Side-chain swaps in a nanobody against RsfS

The target is the bacterial ribosomal silencing factor RsfS: MAIKKLLDVVLTSLDNGKAADVDIFDVKKITSMSDYILIASGNSRRQVNALADKLIQNVKENKFETLGVEGKAEGEWVLVDLGDIIVHIMHPSSREYYQLEKLWRNSH

The starting nanobody, numbered sequentially along its chain, is: QGQLVESGGGLVQPGGSLRLSCADAGDTYGFVAMAWYRQAPGKERELVARILLLGLANYADFVKGRFTISRDNAKSTLYLQMNSLKPEDTAMYYCARLSRLADGEFKLYWGQGTRVTVSA

Here is the predicted structure of the unmutated complex.
């Protein structure tokens, strides 16, 4: 089906770009906002941007649409919105910062 | 419950405008997305618009450029600007927040809703 094909394209693209610590979250039973949320790491701003660029290219080549991209100028946290899949590509420091802030604020 | 409080609903004539607000009691970290949903009598709740943490927005097809979702991070408030309102937009409008919890699980939070009535 189309969503399984898109997920395969995304995972292959991240693997080919040597993304680290790829997490896949199936959120279909939690929300209708998206089907999957993926979080992956690039070890440098350059790799984060390259992963995002290649992902967008691969999605287009497979006849899927990218709805939006944000964060490329900084390259520490790039968000790629594919509609049914939301992909976060992050430098590890931004990923750790996000997790630490979530823990502190949520624990209150 | 109690973290998201909607306001701005009311009665408006066709072609009119309303701006809905959703006060989120301040936890801007941990959320992945926020959204507006609506539910008309006898119908299922449906997604109207969603906005991701970094500001990317997406809209249901029926919106057709009439609504704009936005978020003021400083005020922790989500907005829905609704223009060119039609009778079929009549519904309860709900604010929702998708957050990732400390244990890595995702949770969807709902407000109590604000009523929008569009009638001649």
């Amino acid at each position: 089906m189309a969503i399984k094909k898109l997920l395969d394209v995304v995972l292959t693209s991240l693997d080919n770009g040597k993304a680290a610590d790829v997490d896949i979250f199936d959120v279909k039973k939690i929300t209708s906002m998206s089907d999957y949320i993926l979080i992956a790491s690039g070890n440098s701003r350059r790799q984060v941007n390259a992963l995002a660029d290649k992902l967008i290219q691969n999605v287009k080549e497979n006849k899927f649409e990218t709805l939006g991209v944000e964060g490329k100028a900084e390259g520490e946290w790039v968000l790629v919105d594919l509609g049914d899949i939301i992909v976060h590509i992050m430098h590890p420091s931004s990923r750790e910062y996000y997790q630490l802030e979530k823990l502190w604020r949520n624990s209150h | 419950q109690g973290q998201l409080v909607e306001s701005g609903g009311g009665l408006v004539q066709p072609g009119g405008s309303l701006r809905l607000s959703c006060a989120d009691a301040g936890d801007t970290y941990g959320f992945v997305a926020m959204a507006w949903y609506r539910q008309a009598p006898g119908k299922e709740r449906e997604l109207v618009a969603r906005i991701l943490l970094l500001g990317l927005a997406n809209y249901a097809d029926f919106v057709k450029g009439r609504f704009t979702i936005s978020r003021d991070n400083a005020k922790s408030t989500l907005y829905l600007q609704m223009n060119s309102l039609k009778p079929e937009d009549t519904a309860m409008y709900y604010c929702a927040r998708l957050s990732r919890l400390a244990d890595g699980e995702f949770k969807l939070y709902w407000g109590q809703g604000t009523r929008v009535t569009v009638s001649a």

All structures and binding effects here are model predictions, so experiments might show something different.

Do the binder swaps Y29Q, L101Q and F106V together favour binding or disfavour it?

Result: They strongly disfavour predicted binding. In the starting design, Y29 rests against target E101 and R105, the L101 backbone hydrogen-bonds to target K102, and F106 sits among target F25, V27, I30 and I37. This candidate cannot be placed reliably on RsfS, and the comparison does not separate the swaps. The starting design remains the current lead.

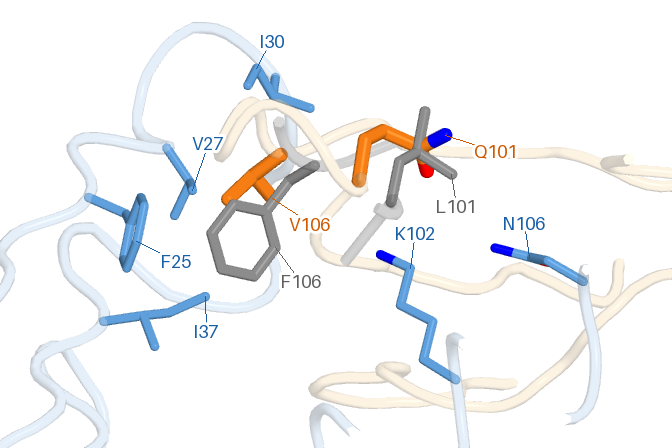
F106V and L101Q near target F25, V27, I30, I37 and K102, with old side chains gray, new ones orange and target residues blue. Dashes in these pictures mark polar contacts in a single prediction; only those that persist from model to model count as bonds in the text.

Is F106V alone a gain-of-affinity swap?

Result: No, predicted affinity falls sharply. Valine is still hydrophobic, but probably too short to cover target F25, V27, I30 and I37 as the CDR3 phenylalanine does. This swap is enough by itself to leave the binding orientation uncertain.

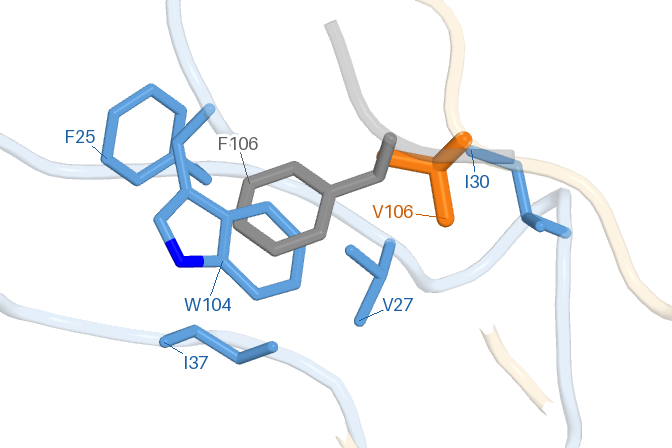
F106V with target F25, V27, I30 and I37.

Is R50K harmful or helpful to the complex?

Result: Very harmful, in the model. R50 in CDR2 forms a salt bridge with target D81, lies against M33 and hydrogen-bonds to the backbones of M33 and G83. With lysine, no dependable arrangement emerges. Positive charge alone seems insufficient, perhaps because lysine lacks the branched tip that lets arginine reach several partners.

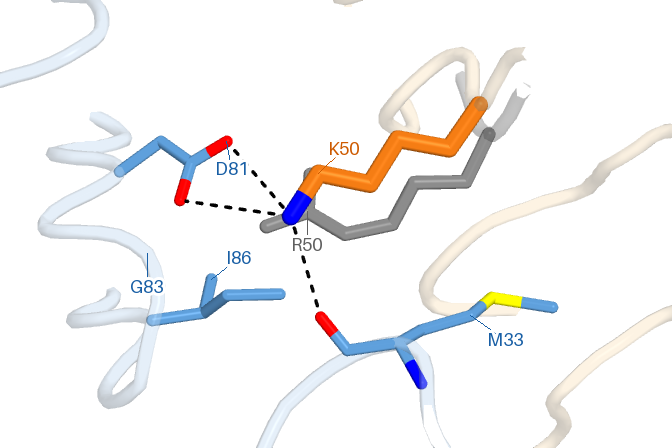
R50K with target M33, D81, G83 and I86.

What does F106N do to binding?

Result: It heavily disfavours predicted binding, and the model finds no convincing fit. Asparagine is both smaller than phenylalanine and polar, which probably makes it a poor partner for the target's oily patch around F25 and I37.

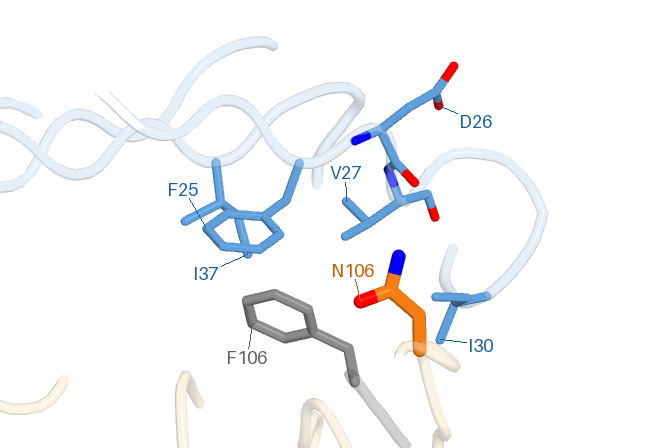
F106N laid onto the earlier design's pose, near target F25, V27, I30 and I37.

Does L108E reduce binding to the target?

Result: No, it increases predicted binding, and this candidate becomes the current lead. The CDR3 leucine touches target I30 and T31. Glutamate gives up I30 but stays against T31 and adds a hydrogen bond to it, suggesting that this threonine is better served by a polar neighbour.

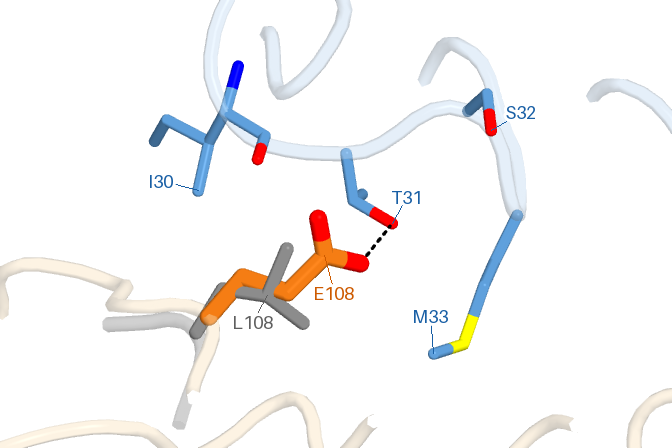
L108E with target I30, T31, S32 and M33.

Does D27Y make the association less stable?

Result: Yes, the modelled association is less stable, so D27 stays. Either residue at this CDR1 position only grazes target R105. Elsewhere, binder L56 trades target E70 for D81, and binder N58 loses target L67. The effect may be indirect, as the local contacts do not explain it.

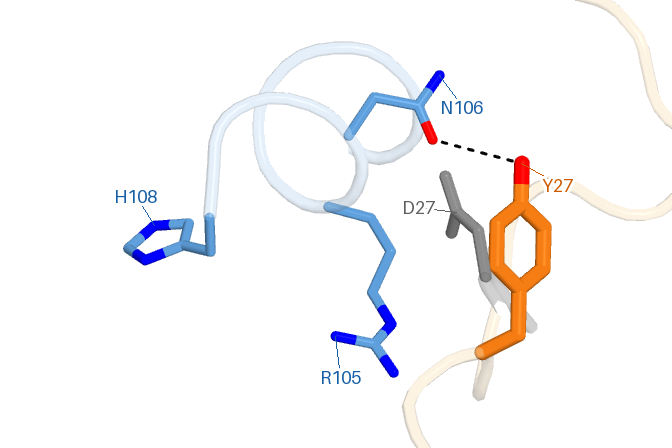
D27Y with target R105, N106 and H108.

Does A102S favour binding or disfavour it?

Result: Neither, the prediction suggests, and the current lead is unchanged. Alanine and serine both just brush target K102 and N106, so the added hydroxyl appears to have little to do at this spot in CDR3.

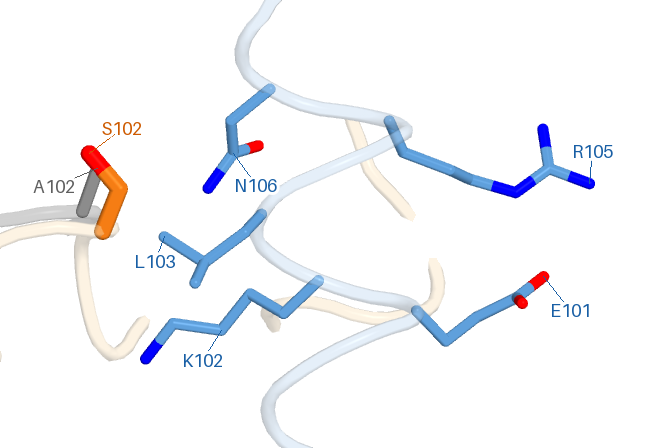
A102S with target K102, L103 and N106.

Is E108Q a gain-of-affinity swap?

Result: No, predicted affinity is about the same, and E108 is kept. Glutamine preserves both the packing and the hydrogen bond with target T31. Glutamate's advantage over leucine therefore probably comes from hydrogen bonding, with no need for a negative charge.

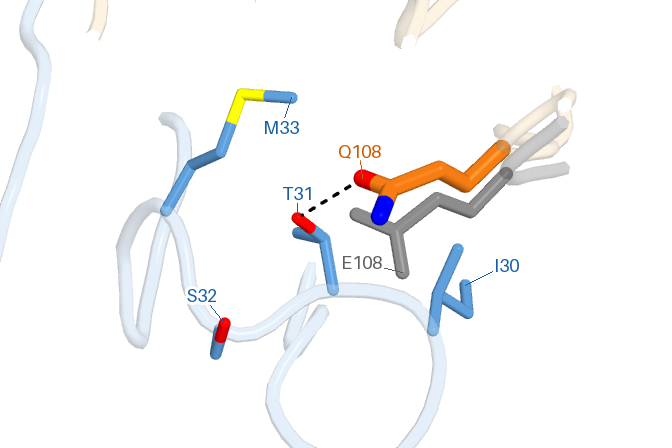
E108Q with target I30, T31, S32 and M33.

Is L54T harmful or helpful to the complex?

Result: Harmful, as modelled, so leucine stays. L54 in CDR2 spans target E70, W77 and L79, whereas threonine reaches only L79. Its binder neighbours L53 and L56 lose target Y98 and L79 respectively, and binder Y37 loses its hydrogen bond to target S32. A short, polar side chain seems to cover these target strands too thinly.

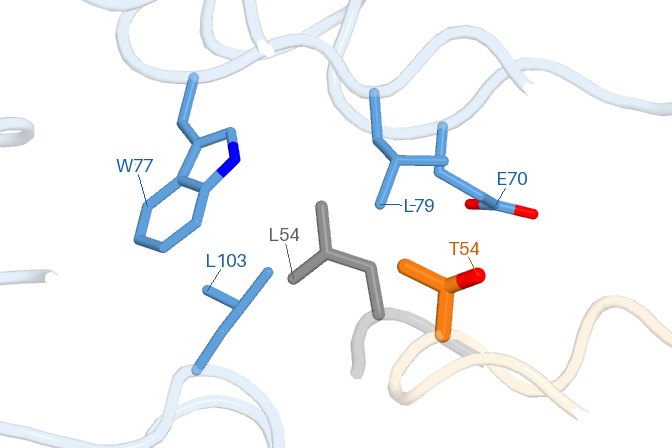
L54T with target E70, W77 and L79.

Which way does R100L move binding?

Result: Predicted binding hardly moves, and R100 is retained. The CDR3 arginine lies against target F25 and K102, bringing two positive charges close together. Leucine removes that pairing and still meets K102, with a backbone hydrogen bond, but loses F25. The benefit and cost may cancel.

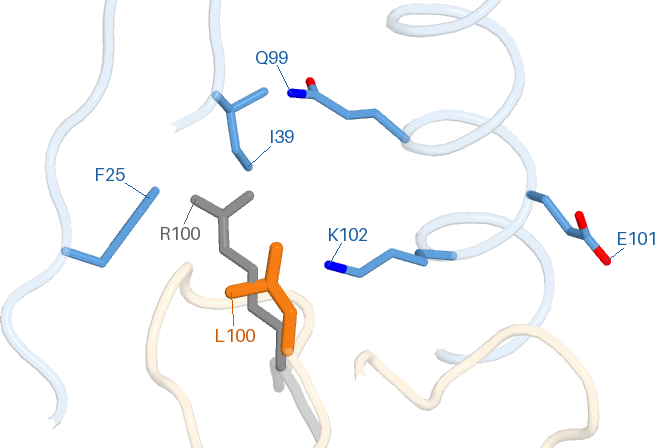
R100L with target F25, I39 and K102.

Do N58L, A102D and E108V together reduce binding?

Result: Yes, predicted binding drops greatly, and none is carried forward. Binder position 58 keeps its contact with target L67, while position 102 shifts from skimming target K102 and N106 to skimming L103. V108 touches target I30 and T31 without the hydrogen bond, and binder L54 loses target W77. The missing bond is a plausible contributor, but no single swap can be blamed.

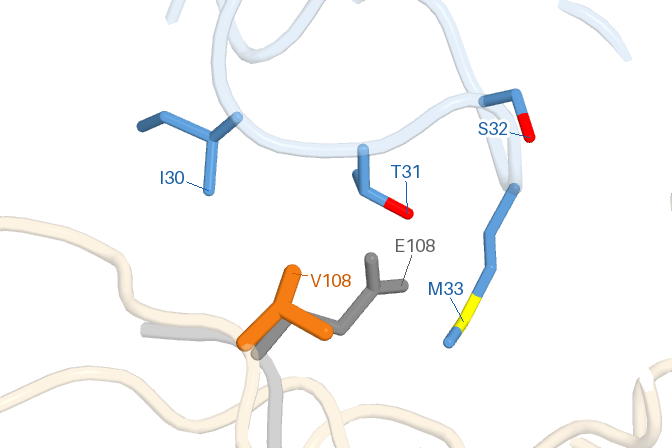
E108V with target I30, T31, S32 and M33.

Does A102T make the association less stable?

Result: No, computed stability is about the same, so alanine stays. Threonine settles against target L103 and N106, where alanine makes only glancing contact with K102 and N106. Extra contact does not always make a better design.

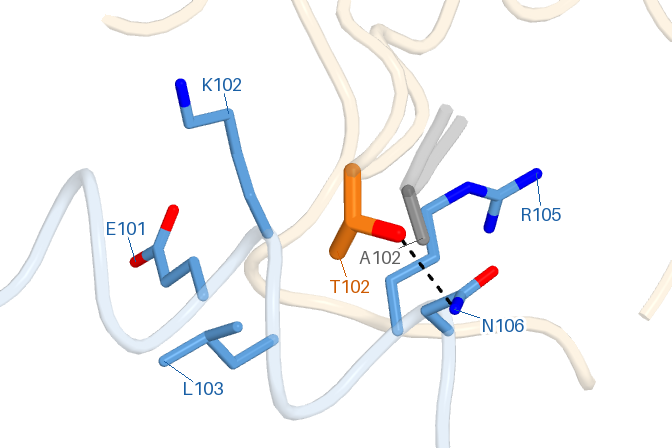
A102T with target K102, L103 and N106.

Does F106M favour binding or disfavour it?

Result: Neither, it seems from the model, and the current lead keeps F106. Methionine still covers target F25, V27 and I30, though it misses I37. Set beside valine and asparagine, it suggests that the patch needs a hydrophobic side chain with enough reach, and that an aromatic ring is optional.

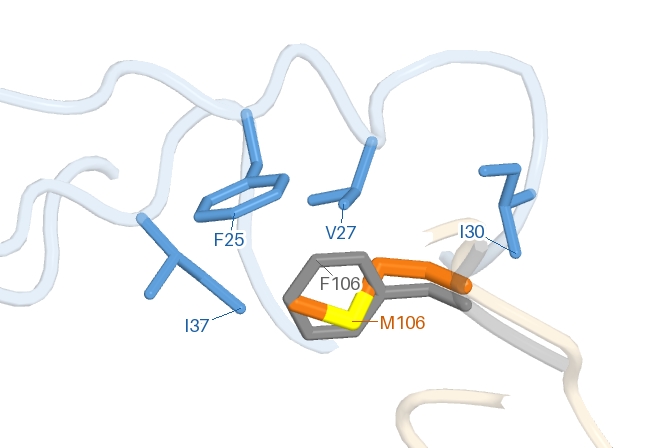
F106M with target F25, V27, I30 and I37.

Is A33W a gain-of-affinity swap?

Result: No, predicted affinity is much lower, and the swap is dropped. The CDR1 alanine scarcely reaches target M33, while tryptophan presses against T31, M33, S34 and I86. Although some neighbouring contacts are gained, binder A35 loses target M33, and binder Y37 and R50 lose their hydrogen bonds to target S32 and the M33 backbone, respectively. The bulky ring probably disturbs how this target loop sits on the nanobody.

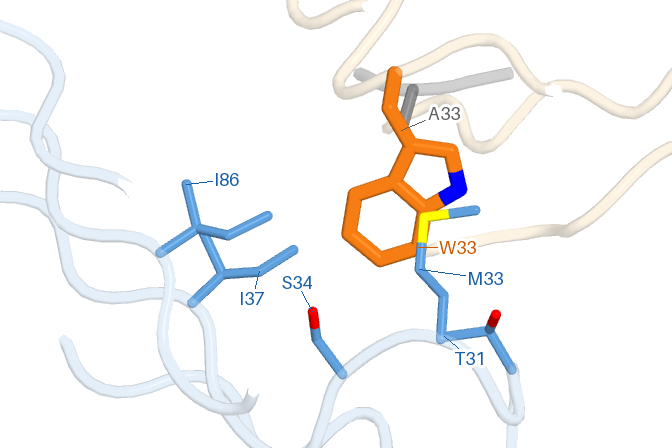
A33W with target T31, M33, S34 and I86.

Is L53V harmful or helpful to the complex?

Result: Helpful, by prediction, so V53 joins E108 in the current lead. The CDR2 leucine contacts target W77 and Y98, and valine keeps only W77. A compact side chain may fit more comfortably beside the tryptophan, but the contacts alone do not account for the gain.

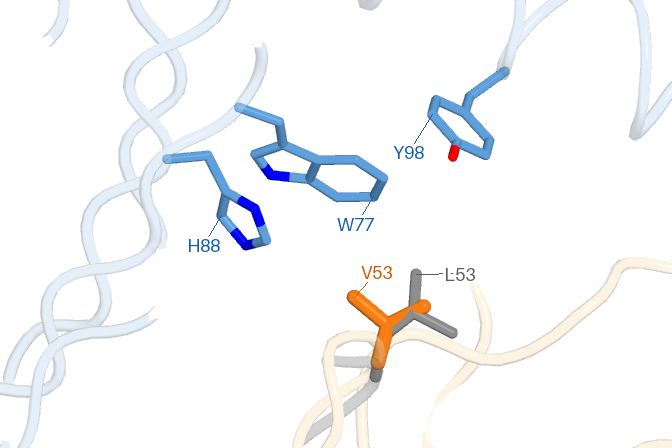
L53V with target W77, H88 and Y98.

How do T28Q, L56F and N58H together affect binding?

Result: They strongly disfavour predicted binding, and the current lead stands. Position 28 loses its faint contact with target R105. L56 lies over target G68 and V69, whereas phenylalanine spreads across L67, G68, E70 and D81. H58 keeps target L67 but lacks asparagine's hydrogen bond to D81. Crowding near the salt bridge made by binder R50 is possible, though the swaps are not tested separately.

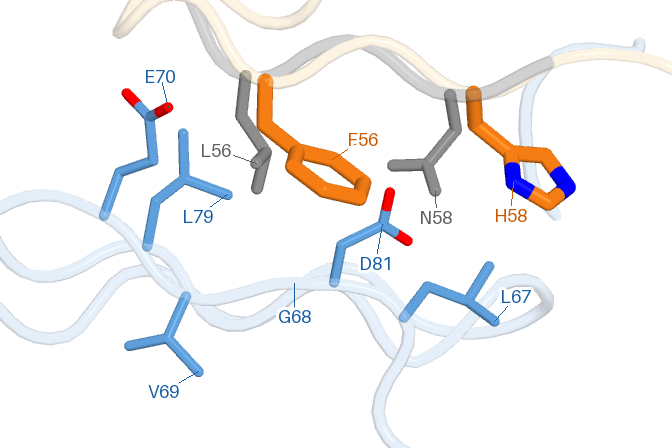
L56F and N58H with target L67, G68, V69, E70 and D81.

Do Y29R, A57T and N58S together reduce binding?

Result: No, they increase predicted binding, and all three enter the current lead. R29 gives up tyrosine's contact with target N106, and position 57 has no lasting target partner before or after. S58 only brushes target L67 and D81, losing asparagine's packing and hydrogen bond. Binder Y37 now rests against target S32 instead of hydrogen-bonding to it. These contacts do not explain the improvement, and the credit belongs to the set.

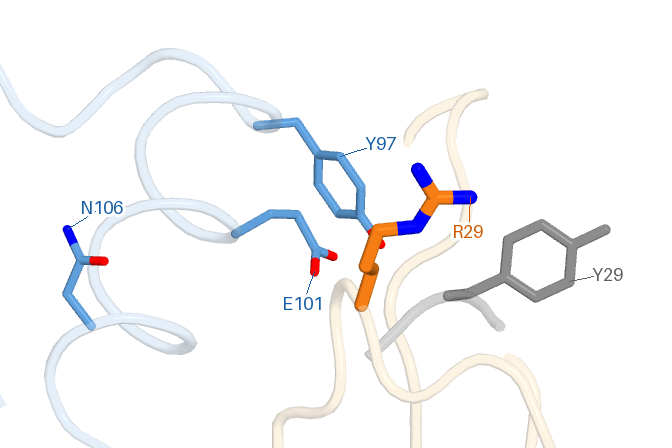
Y29R with target Y97, E101 and N106.

Does V53L make the association less stable?

Result: Yes, restoring leucine makes the modelled association less stable, so valine stays. Both residues touch target W77, leaving the reason unclear, but the preference for valine now holds in two sequence backgrounds.

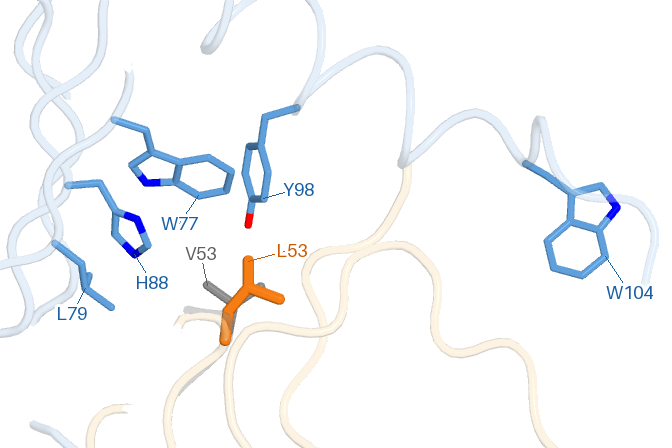
V53L with target W77, L79, H88 and Y98.

The best design of the series carries Y29R, L53V, A57T, N58S and L108E. It ranks far above the start and has a confidently predicted interface. Its sequence is: QGQLVESGGGLVQPGGSLRLSCADAGDTRGFVAMAWYRQAPGKERELVARILVLGLTSYADFVKGRFTISRDNAKSTLYLQMNSLKPEDTAMYYCARLSRLADGEFKEYWGQGTRVTVSA

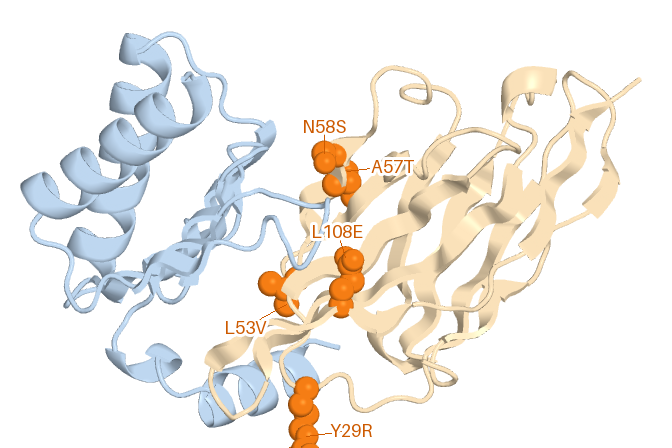
The whole final complex, with RsfS pale blue, the nanobody pale orange and side chains that differ from the start as orange spheres.

Against RsfS, the predictions favour a binder that covers two hydrophobic surfaces and cradles the loop residue M33. Binder position 106 needs a large nonpolar side chain, phenylalanine or methionine, for the target patch around F25, V27 and I30. In CDR2, L52, V53, L54 and L56 cover the target strands around W77 and L79, with valine preferred to leucine at 53 and leucine to threonine at 54. Binder A35, Y37, R50 and L98 surround target M33.

For polar contacts, the predictions favour arginine at binder position 50, linking target D81 with the backbones of M33 and G83, and glutamate or glutamine at 108 to hydrogen-bond with target T31. Binder position 100 tolerates leucine, and 102 tolerates serine or threonine. The swaps to avoid are short side chains at 106, lysine at 50, tyrosine at 27 and the bulk of tryptophan at 33.